Substitutions in a nanobody against a glycine N-acyltransferase-like protein

The starting design was a 119-residue nanobody (VHH), modelled against helices, strands and loops of a glycine N-acyltransferase-like protein from Siluroidei. All structures and binding effects described here came from computation, and none was measured.

Target sequence: MKALSKHELKKVLEVLRHYFPKSQEKPDFYRDVIIFTKDESCLRNILTRTDVLDWKQFISLSIDLQHEEMLNAVALNNGVPMNKICTSHVMSLEDPSNLPADKLSIQVSSVKESHVALINSAWKFGKGEFTEPMVRNMILNYPSCCLLDSEGQLVSWILSYASCAMGMLYTMPEHRQKGYAKALVTTMAKKLHSEGYPVYCLVEEENQLSYSLLKSLGFTMDPSYRTAWIKFN

Starting design: EVQLVESGGGLVQPGRSLTLSCAASGFTSNVLLQGWYRQAPGKQRELVAAILGRRTEYADSVKGRFTISRDNAKNSIYLQMNSLRPEDTALYYCARLTLGSSGSLQLYWGQGTQVTVSS

Predicted complex (target, then binder):
């Protein structure tokens, strides 16, 4: 496996910039970018010389942890303090087609815009109206799955970030330990794969429950690869 | 061995149409992005169209004239090019970006197929 060359990395970042998010149609504050390069010098030059990031807006980034100090320096030169949220591993599944069928009788639905406030408030990293636009963008523009009770209320859900990573897997406390998380991850993985999306997520290092669940479903990771999730503004 | 093989290029008159194809083989990793780039004489390689899941993106210069599509069963992507102009003359490359479980990225290019739009 080879690291990307400086030229190849620039091409990848140009594609990812154009692909997530569409700045002309949506505010940059819902941008959620994952950067996978090992080439710190090239990354620093790109972040310094181009307007890839609008430092006046809300920015959500996941990068290789080794670049944290460089990113902090770039952000300080733009007058913006860095807020490190967590450290995670990338877990992925190449082919979900062999996952067992969902054993639950509950119909899986997509998340709706009316659910934004609840999902934002239940999200560990939610910050009220500050993060609500990001959650709204995820619901409106990316795949999701949820379970509803007989009264139509949200019981459990999973979303996709703008980076296409699965995330915000949540089950209401009174509905836990019923296999809902496993069923949702299975359904979402199959949905993403069939629609041509990659099947992966970022799992916090401390989140043993999510790790164990994903491992049981055949997701894999490199334990030595660590990402930092960082927010600005 | 992974491969991307473009086809469908040629010499056409302005206003005509072409369909480019790119067949992929040997890939086992998650696909993050697939797309078409082009390089005109004396210019840098530029994005033409990209597809990820149900989302598509186009260069401004080709919006409304070009359409990218995907056939997962044939492991292929296509570029339908309508209303071709002389400025669309370029070497067209298929690209595929893959994501491994380690967070590693691999960018693959095809050999390119020439499109020439001339009277």
């Amino acid at each position: 496996m080879k690291a990307l060359s400086k030229h190849e990395l620039k091409k990848v970042l140009e594609v990812l910039r154009h692909y997530f998010p569409k700045s002309q149609e949506k505010p940059d504050f819902y941008r959620d970018v994952i950067i996978f390069t090992k080439d710190e010098s090239c990354l620093r030059n790109i972040l310094t010389r181009t307007d890839v990031l609008d430092w006046k807006q809300f920015i959500s980034l996941s990068i290789d942890l080794q670049h944290e100090e460089m990113l902090n320096a770039v952000a300080l030169n733009n007058g913006v303090p860095m807020n490190k949220i967590c450290t995670s591993h990338v877990m992925s599944l190449e082919d979900p087609s062999n996952l067992p069928a969902d054993k639950l009788s509950i119909q899986v639905s997509s998340v709706k815009e009316s659910h934004v406030a609840l999902i934002n408030s239940a999200w560990k990293f939610g910050k009220g109206e500050f993060t609500e636009p990001m959650v709204r963008n995820m619901i409106l523009n990316y795949p999701s799955c949820c379970l509803l009770d007989s009264e139509g209320q949200l019981v459990s859900w999973i979303l996709s970030y703008a980076s296409c990573a699965m995330g915000m897997l949540y089950t209401m406390p009174e509905h836990r330990q019923k296999g809902y998380a496993k069923a949702l991850v299975t359904t979402m993985a199959k949905k993403l794969h069939s629609e041509g999306y990659p099947v992966y997520c970022l799992v916090e290092e401390e989140n043993q429950l999510s790790y164990s669940l994903l491992k049981s479903l055949g997701f894999t990771m490199d334990p030595s690869y660590r990402t930092a999730w960082i927010k600005f503004n | 061995e992974v491969q991307l093989v473009e086809s469908g290029g040629g010499l056409v008159q302005p206003g005509r149409s072409l369909t480019l194809s790119c067949a992929a083989s040997g890939f086992t990793s998650n696909v993050l992005l697939q797309g078409w780039y082009r390089q005109a004489p004396g210019k840098q390689r530029e994005l033409v169209a990209a597809i990820l899941g149900r989302r598509t993106e186009y260069a401004d210069s080709v919006k409304g004239r070009f359409t990218i599509s995907r056939d997962n069963a044939k492991n292929s992507i296509y570029l339908q090019m309508n209303s071709l102009r002389p400025e669309d003359t370029a070497l067209y490359y298929c690209a595929r970006l893959t994501l491994g479980s380690s967070g590693s990225l691999q960018l693959y290019w095809g050999q390119g197929t020439q499109v020439t739009v001339s009277s």

Residues were numbered sequentially along each chain, not by an antibody scheme. In the binder's CDR1, Asn30 hydrogen-bonded to the target backbone and Leu33 lay against a helix near the target's N-terminus. CDR2 gathered around target His18 and Tyr19 and reached across to Glu195, Gly196 and Tyr197. The leucines of CDR3 covered target Leu4, Val12, Phe36 and Tyr200.

The first variant carried L107M in CDR3 and was predicted to bind more weakly than the starting design. Leu107 had rested on target Glu8 and Val12, whereas the methionine variant could not be placed reliably. A branched leucine may suit this helical surface better than a longer, more flexible chain.

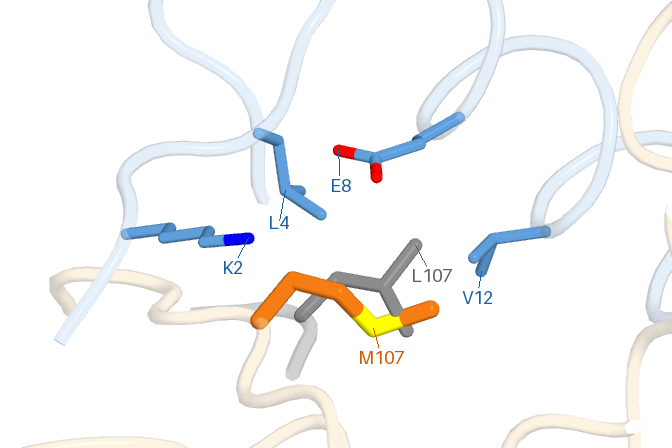
L107M beside target Lys2, Leu4, Glu8 and Val12, with the old side chain in gray, the new one in orange and target residues in blue. Each close-up shows one of several predicted models, with close polar atoms joined by dashes; some don't hold up in repeat predictions, and the text doesn't count them.

With N30L in CDR1 and G53H in CDR2, the modelled interaction got weaker. Asn30 had hydrogen-bonded to the backbone of target Leu93 and Val199, and Gly53 had bonded backbone to backbone with target Gly196. The new binding position was uncertain. Leucine has no polar side-chain group, and histidine might crowd a close backbone approach, so either could have been responsible.

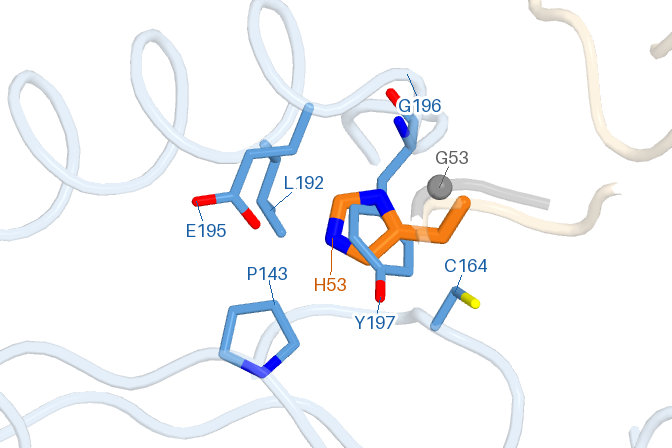
G53H, laid onto the earlier design's pose, near target Glu195, Gly196 and Tyr197.

L33A in CDR1 weakened the predicted binding. Leu33 had sat against target Val15 and Tyr19, and no dependable arrangement emerged with alanine. A methyl group was probably too short to cover this hydrophobic patch.

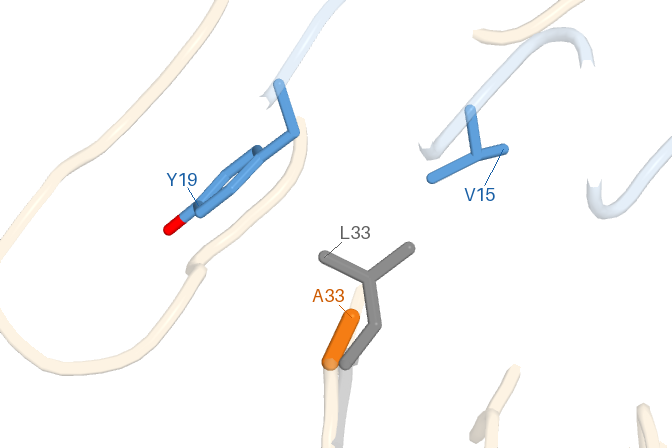
L33A, superimposed on the earlier design's pose, with target Val15 and Tyr19.

When N30R in CDR1 was combined with L105I in CDR3, the modelled interaction weakened. Asn30 had bonded to the target backbone and touched target Pro198, while Leu105 had covered target Leu4 and Phe36. Where this variant sat was unclear. Arginine may have been too long to reproduce those bonds, or isoleucine's different branching may have fitted less well.

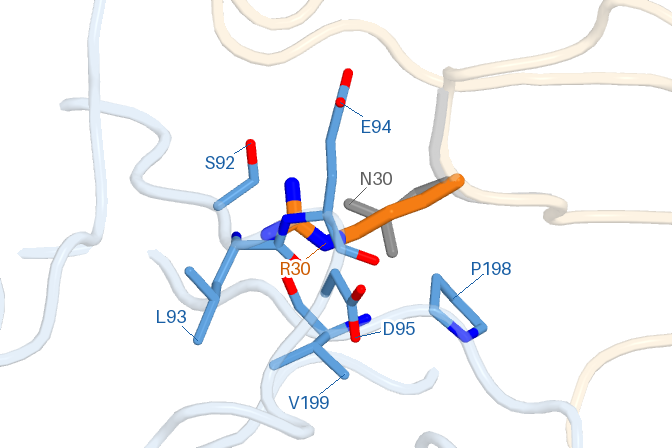
N30R, laid onto the earlier design's pose, near target Leu93, Pro198 and Val199.

A variant with L33V in CDR1 and L97G in CDR3 was predicted to bind more weakly. These leucines had covered one helical face of the target, Leu33 at Val15 and Tyr19 and Leu97 at Val12. The new complex was too uncertain to interpret. Both substitutions removed nonpolar bulk, a plausible cause, but their effects could not be separated.

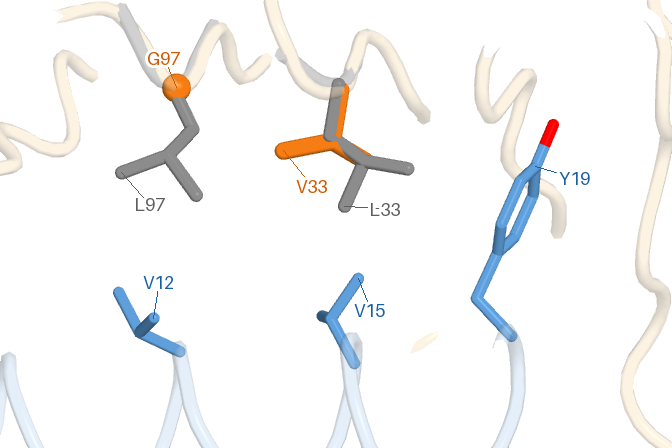
L33V and L97G, laid onto the earlier design's pose, with target Val12, Val15 and Tyr19.

Pairing L33S in CDR1 with L52M in CDR2 gave a weaker modelled interaction. Both leucines had touched target Tyr19, and Leu52 had also reached target Cys164 and Tyr197. The variant did not settle convincingly on the target. A small polar serine seemed a poor match for hydrophobic surroundings, although the methionine might also have contributed.

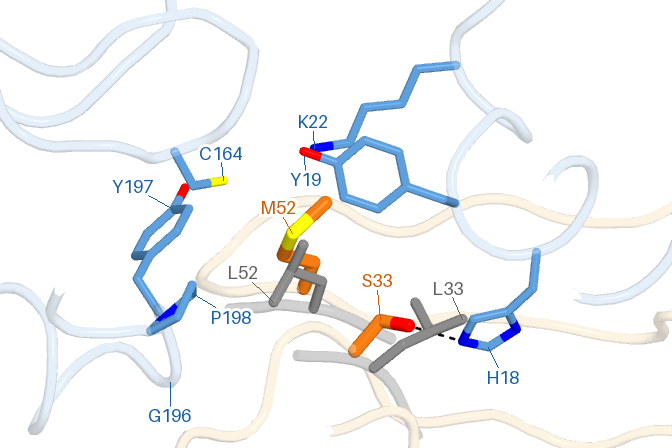
L52M and L33S with target residues including Tyr19, Cys164 and Tyr197.

Next came G103I in CDR3, for which predicted binding was weaker. Gly103 had only grazed target Phe36, Val90 and Tyr225, and the isoleucine variant had no reliable placement. The loop may have needed glycine's backbone freedom, or lacked room for a branched side chain. The starting design remained the best design so far.

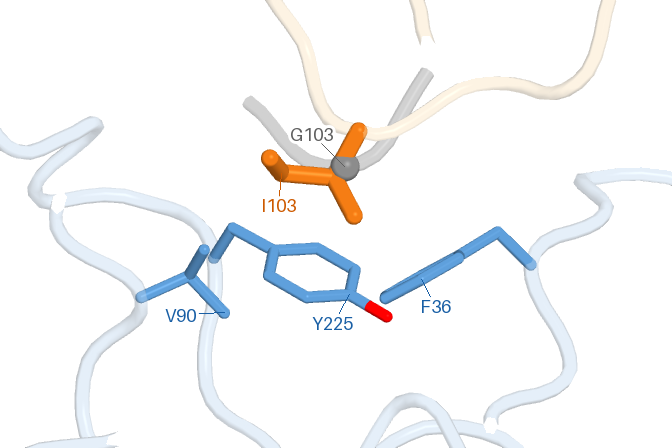
G103I with target Phe36, Val90 and Tyr225.

With S101T in CDR3, the nanobody was predicted to bind more tightly. Ser101 had contacted target Thr220, whereas Thr101 lay against target Met221. Threonine keeps the hydroxyl and adds a methyl group, which may have improved the fit to this loop. Binder Asn30 lost its hydrogen bond to target Leu93 in this model. S101T was carried forward.

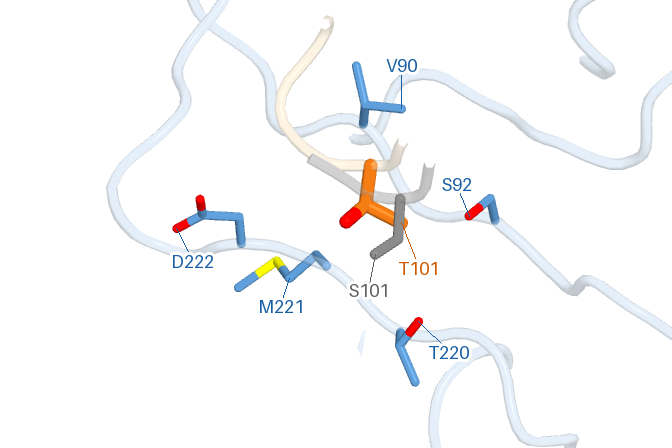
S101T near target Thr220, Met221 and Asp222.

E57D in CDR2 made the modelled interaction much stronger. In the best design so far, Glu57 had pressed against target His18 and Tyr19, while the shorter Asp57 only brushed Tyr19. Reduced contact did not readily explain so large a gain. Possibly, drawing the carboxylate back relieved crowding or the cost of partly burying a charge. E57D was kept alongside S101T.

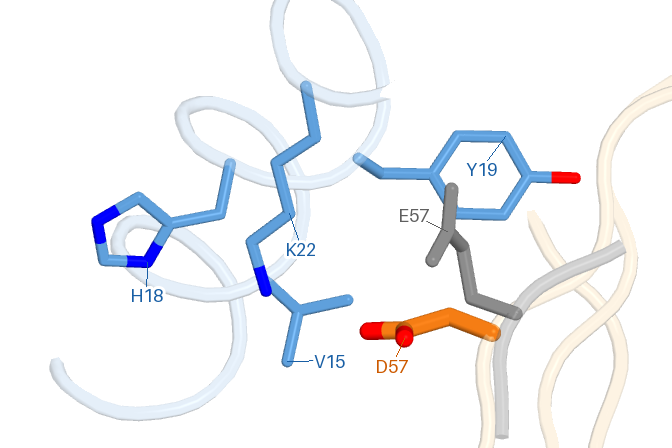
E57D with target Val15, His18, Tyr19 and Lys22.

A variant with V31T and L32F, both in CDR1, was predicted to bind more tightly. Position 31 stayed at the fringe of target Tyr197 and Pro198. Leu32 had scarcely reached target Leu16 and Pro198, but Phe32 fitted against both and against Tyr200. The larger ring plausibly filled a hydrophobic gap, although neither substitution was tried alone. Both joined the best design so far.

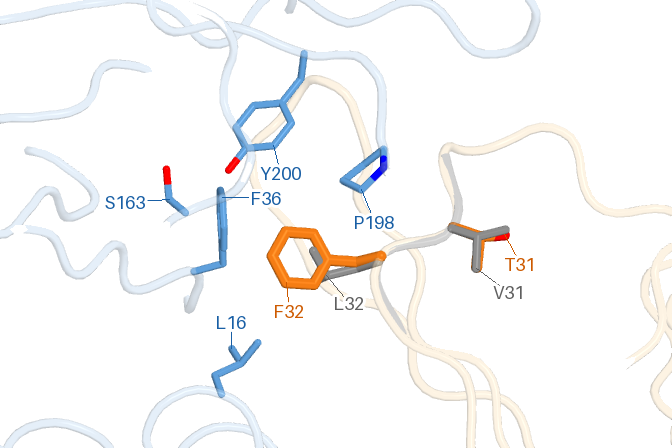
L32F and V31T near target Leu16, Pro198 and Tyr200.

L52A in CDR2 left the modelled interaction much weaker. Leu52 had lain against target Tyr19 and Cys164, with a hydrogen bond from its backbone to Tyr19. Ala52 held no lasting contact, and binder Thr101 lost the contact it had by then with target Thr220. The leucine probably anchored CDR2 by spanning two parts of the target surface.

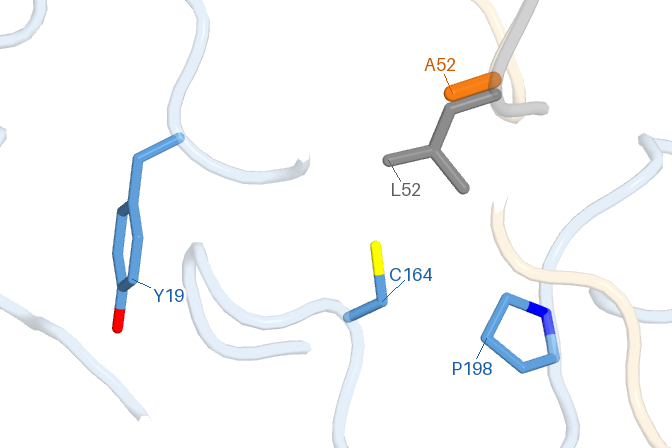
L52A with target Tyr19, Cys164 and Pro198.

The R55S variant, altered in CDR2, was predicted to bind more weakly. Arg55 had lain along target Tyr19 and Tyr142, and serine, probably too short, engaged neither consistently. Binder Arg54 gained a contact with target Pro143 but also came near target Lys191, a meeting of positive charges that may have added a penalty.

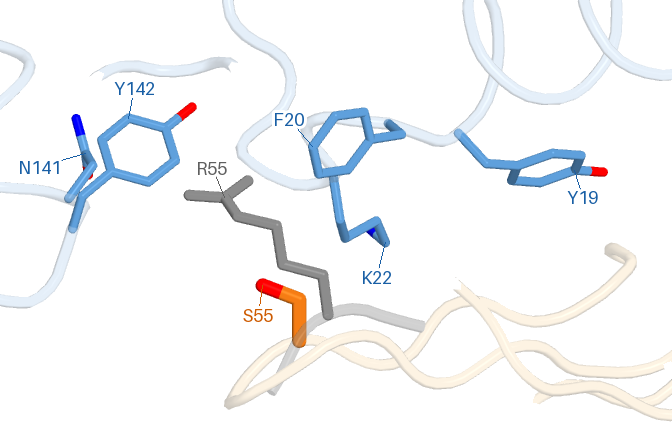
R55S near target Tyr19, Asn141 and Tyr142.

For I51W in CDR2, predicted binding was much weaker. Ile51 had only skimmed target Tyr19, so lost contact did not explain the result, and the new complex was poorly defined. The bulky tryptophan may have distorted the nanobody's own packing beside Leu52 and Gly53.

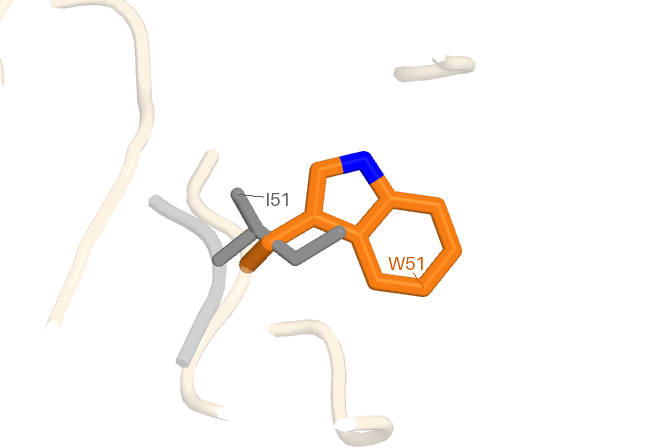
I51W, with no target residue close enough to be drawn.

After L99I in CDR3, the modelled interaction got weaker. Both side chains contacted target Phe36 and Tyr200, so the local partners offered no explanation. Elsewhere, binder Asp57 gained contact with target Tyr19, and the backbone of binder Arg45 lost its hydrogen bond to target Lys11. The altered branching may have shifted how the nanobody sat.

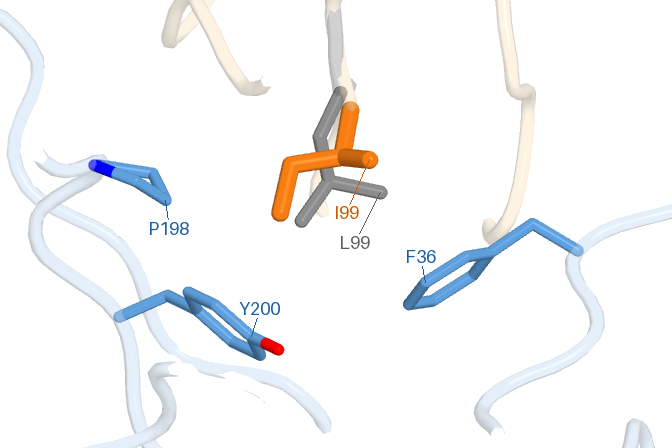
L99I with target Phe36, Pro198 and Tyr200.

Together, R55Y and D57Y in CDR2 weakened the predicted binding. Tyr55 kept the arginine's contact with target Tyr19 but not with Tyr142. Asp57 had lightly touched target His18, and Tyr57 found no consistent partner. Binder Arg70 and Leu97 gained contacts with target Gly196 and Leu4, respectively, while Thr101 parted from target Thr220. Losing Tyr142 may have mattered, as with serine, but neither tyrosine was tested alone.

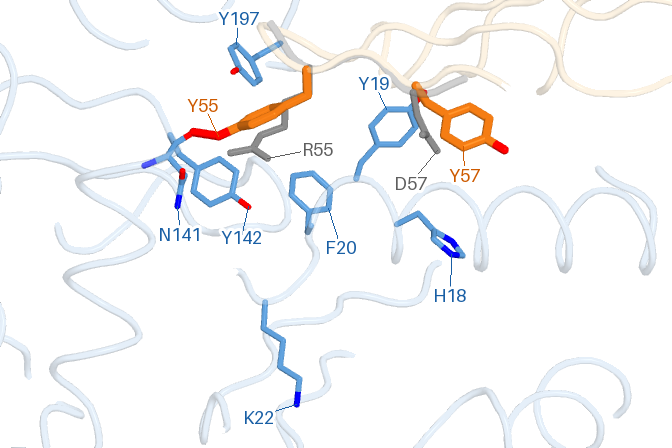
R55Y and D57Y near target His18, Tyr19 and Tyr142.

With L52F and D57E in CDR2, the nanobody was predicted to bind much more weakly. Phe52 still touched target Tyr19 and Cys164 but lacked the backbone hydrogen bond, and Glu57 again pressed on target His18 and Tyr19. Binder Gly53 lost its bond to target Gly196, and Arg55 and Thr101 parted from target Tyr142 and Thr220. Binder Asn30 gained packing with target Val199, while Arg54 approached the like-charged target Lys191. The added bulk probably displaced CDR2. Glutamate had already fared much worse than aspartate, so the phenylalanine's share was unclear.

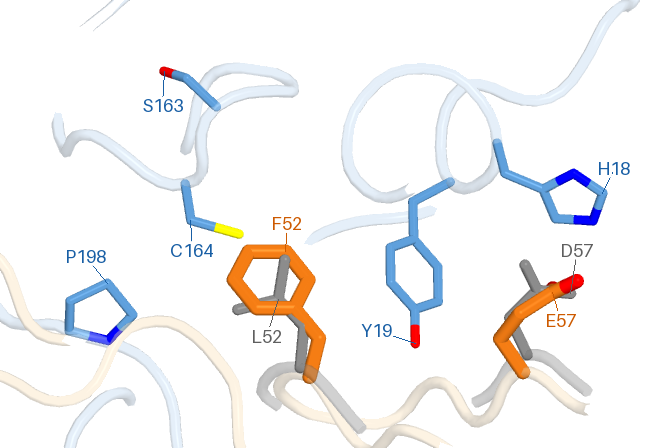
L52F and D57E near target His18, Tyr19 and Cys164.

The best design overall carried V31T, L32F, E57D and S101T. It was predicted to bind much more tightly than the start, with a confidently modelled interface.

Final design: EVQLVESGGGLVQPGRSLTLSCAASGFTSNTFLQGWYRQAPGKQRELVAAILGRRTDYADSVKGRFTISRDNAKNSIYLQMNSLRPEDTALYYCARLTLGTSGSLQLYWGQGTQVTVSS

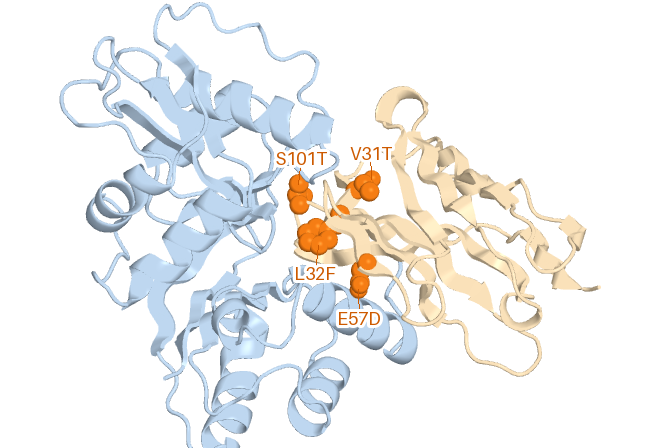
The whole final complex, with the target in pale blue, the binder in pale orange and the side chains changed by V31T, L32F, E57D and S101T as orange spheres.

The predictions favored a binder that surrounded target Tyr19 with closely sized side chains: leucine at 52 reaching target Cys164, arginine at 55 reaching target Tyr142, and a short aspartate at 57. They also favored phenylalanine at 32, tested only with Thr31, against target Leu16, Pro198 and Tyr200, and threonine at 101 by target Thr220 and Met221. Binder leucines at 33, 97, 99, 105 and 107 supplied hydrophobic cover, while Asn30 and Gly53 hydrogen-bonded to the target backbone. The models argued against trimming binder positions 33, 52 or 55, enlarging 51, 57 or 103, and treating isoleucine at 99 or methionine at 107 as equivalent to leucine.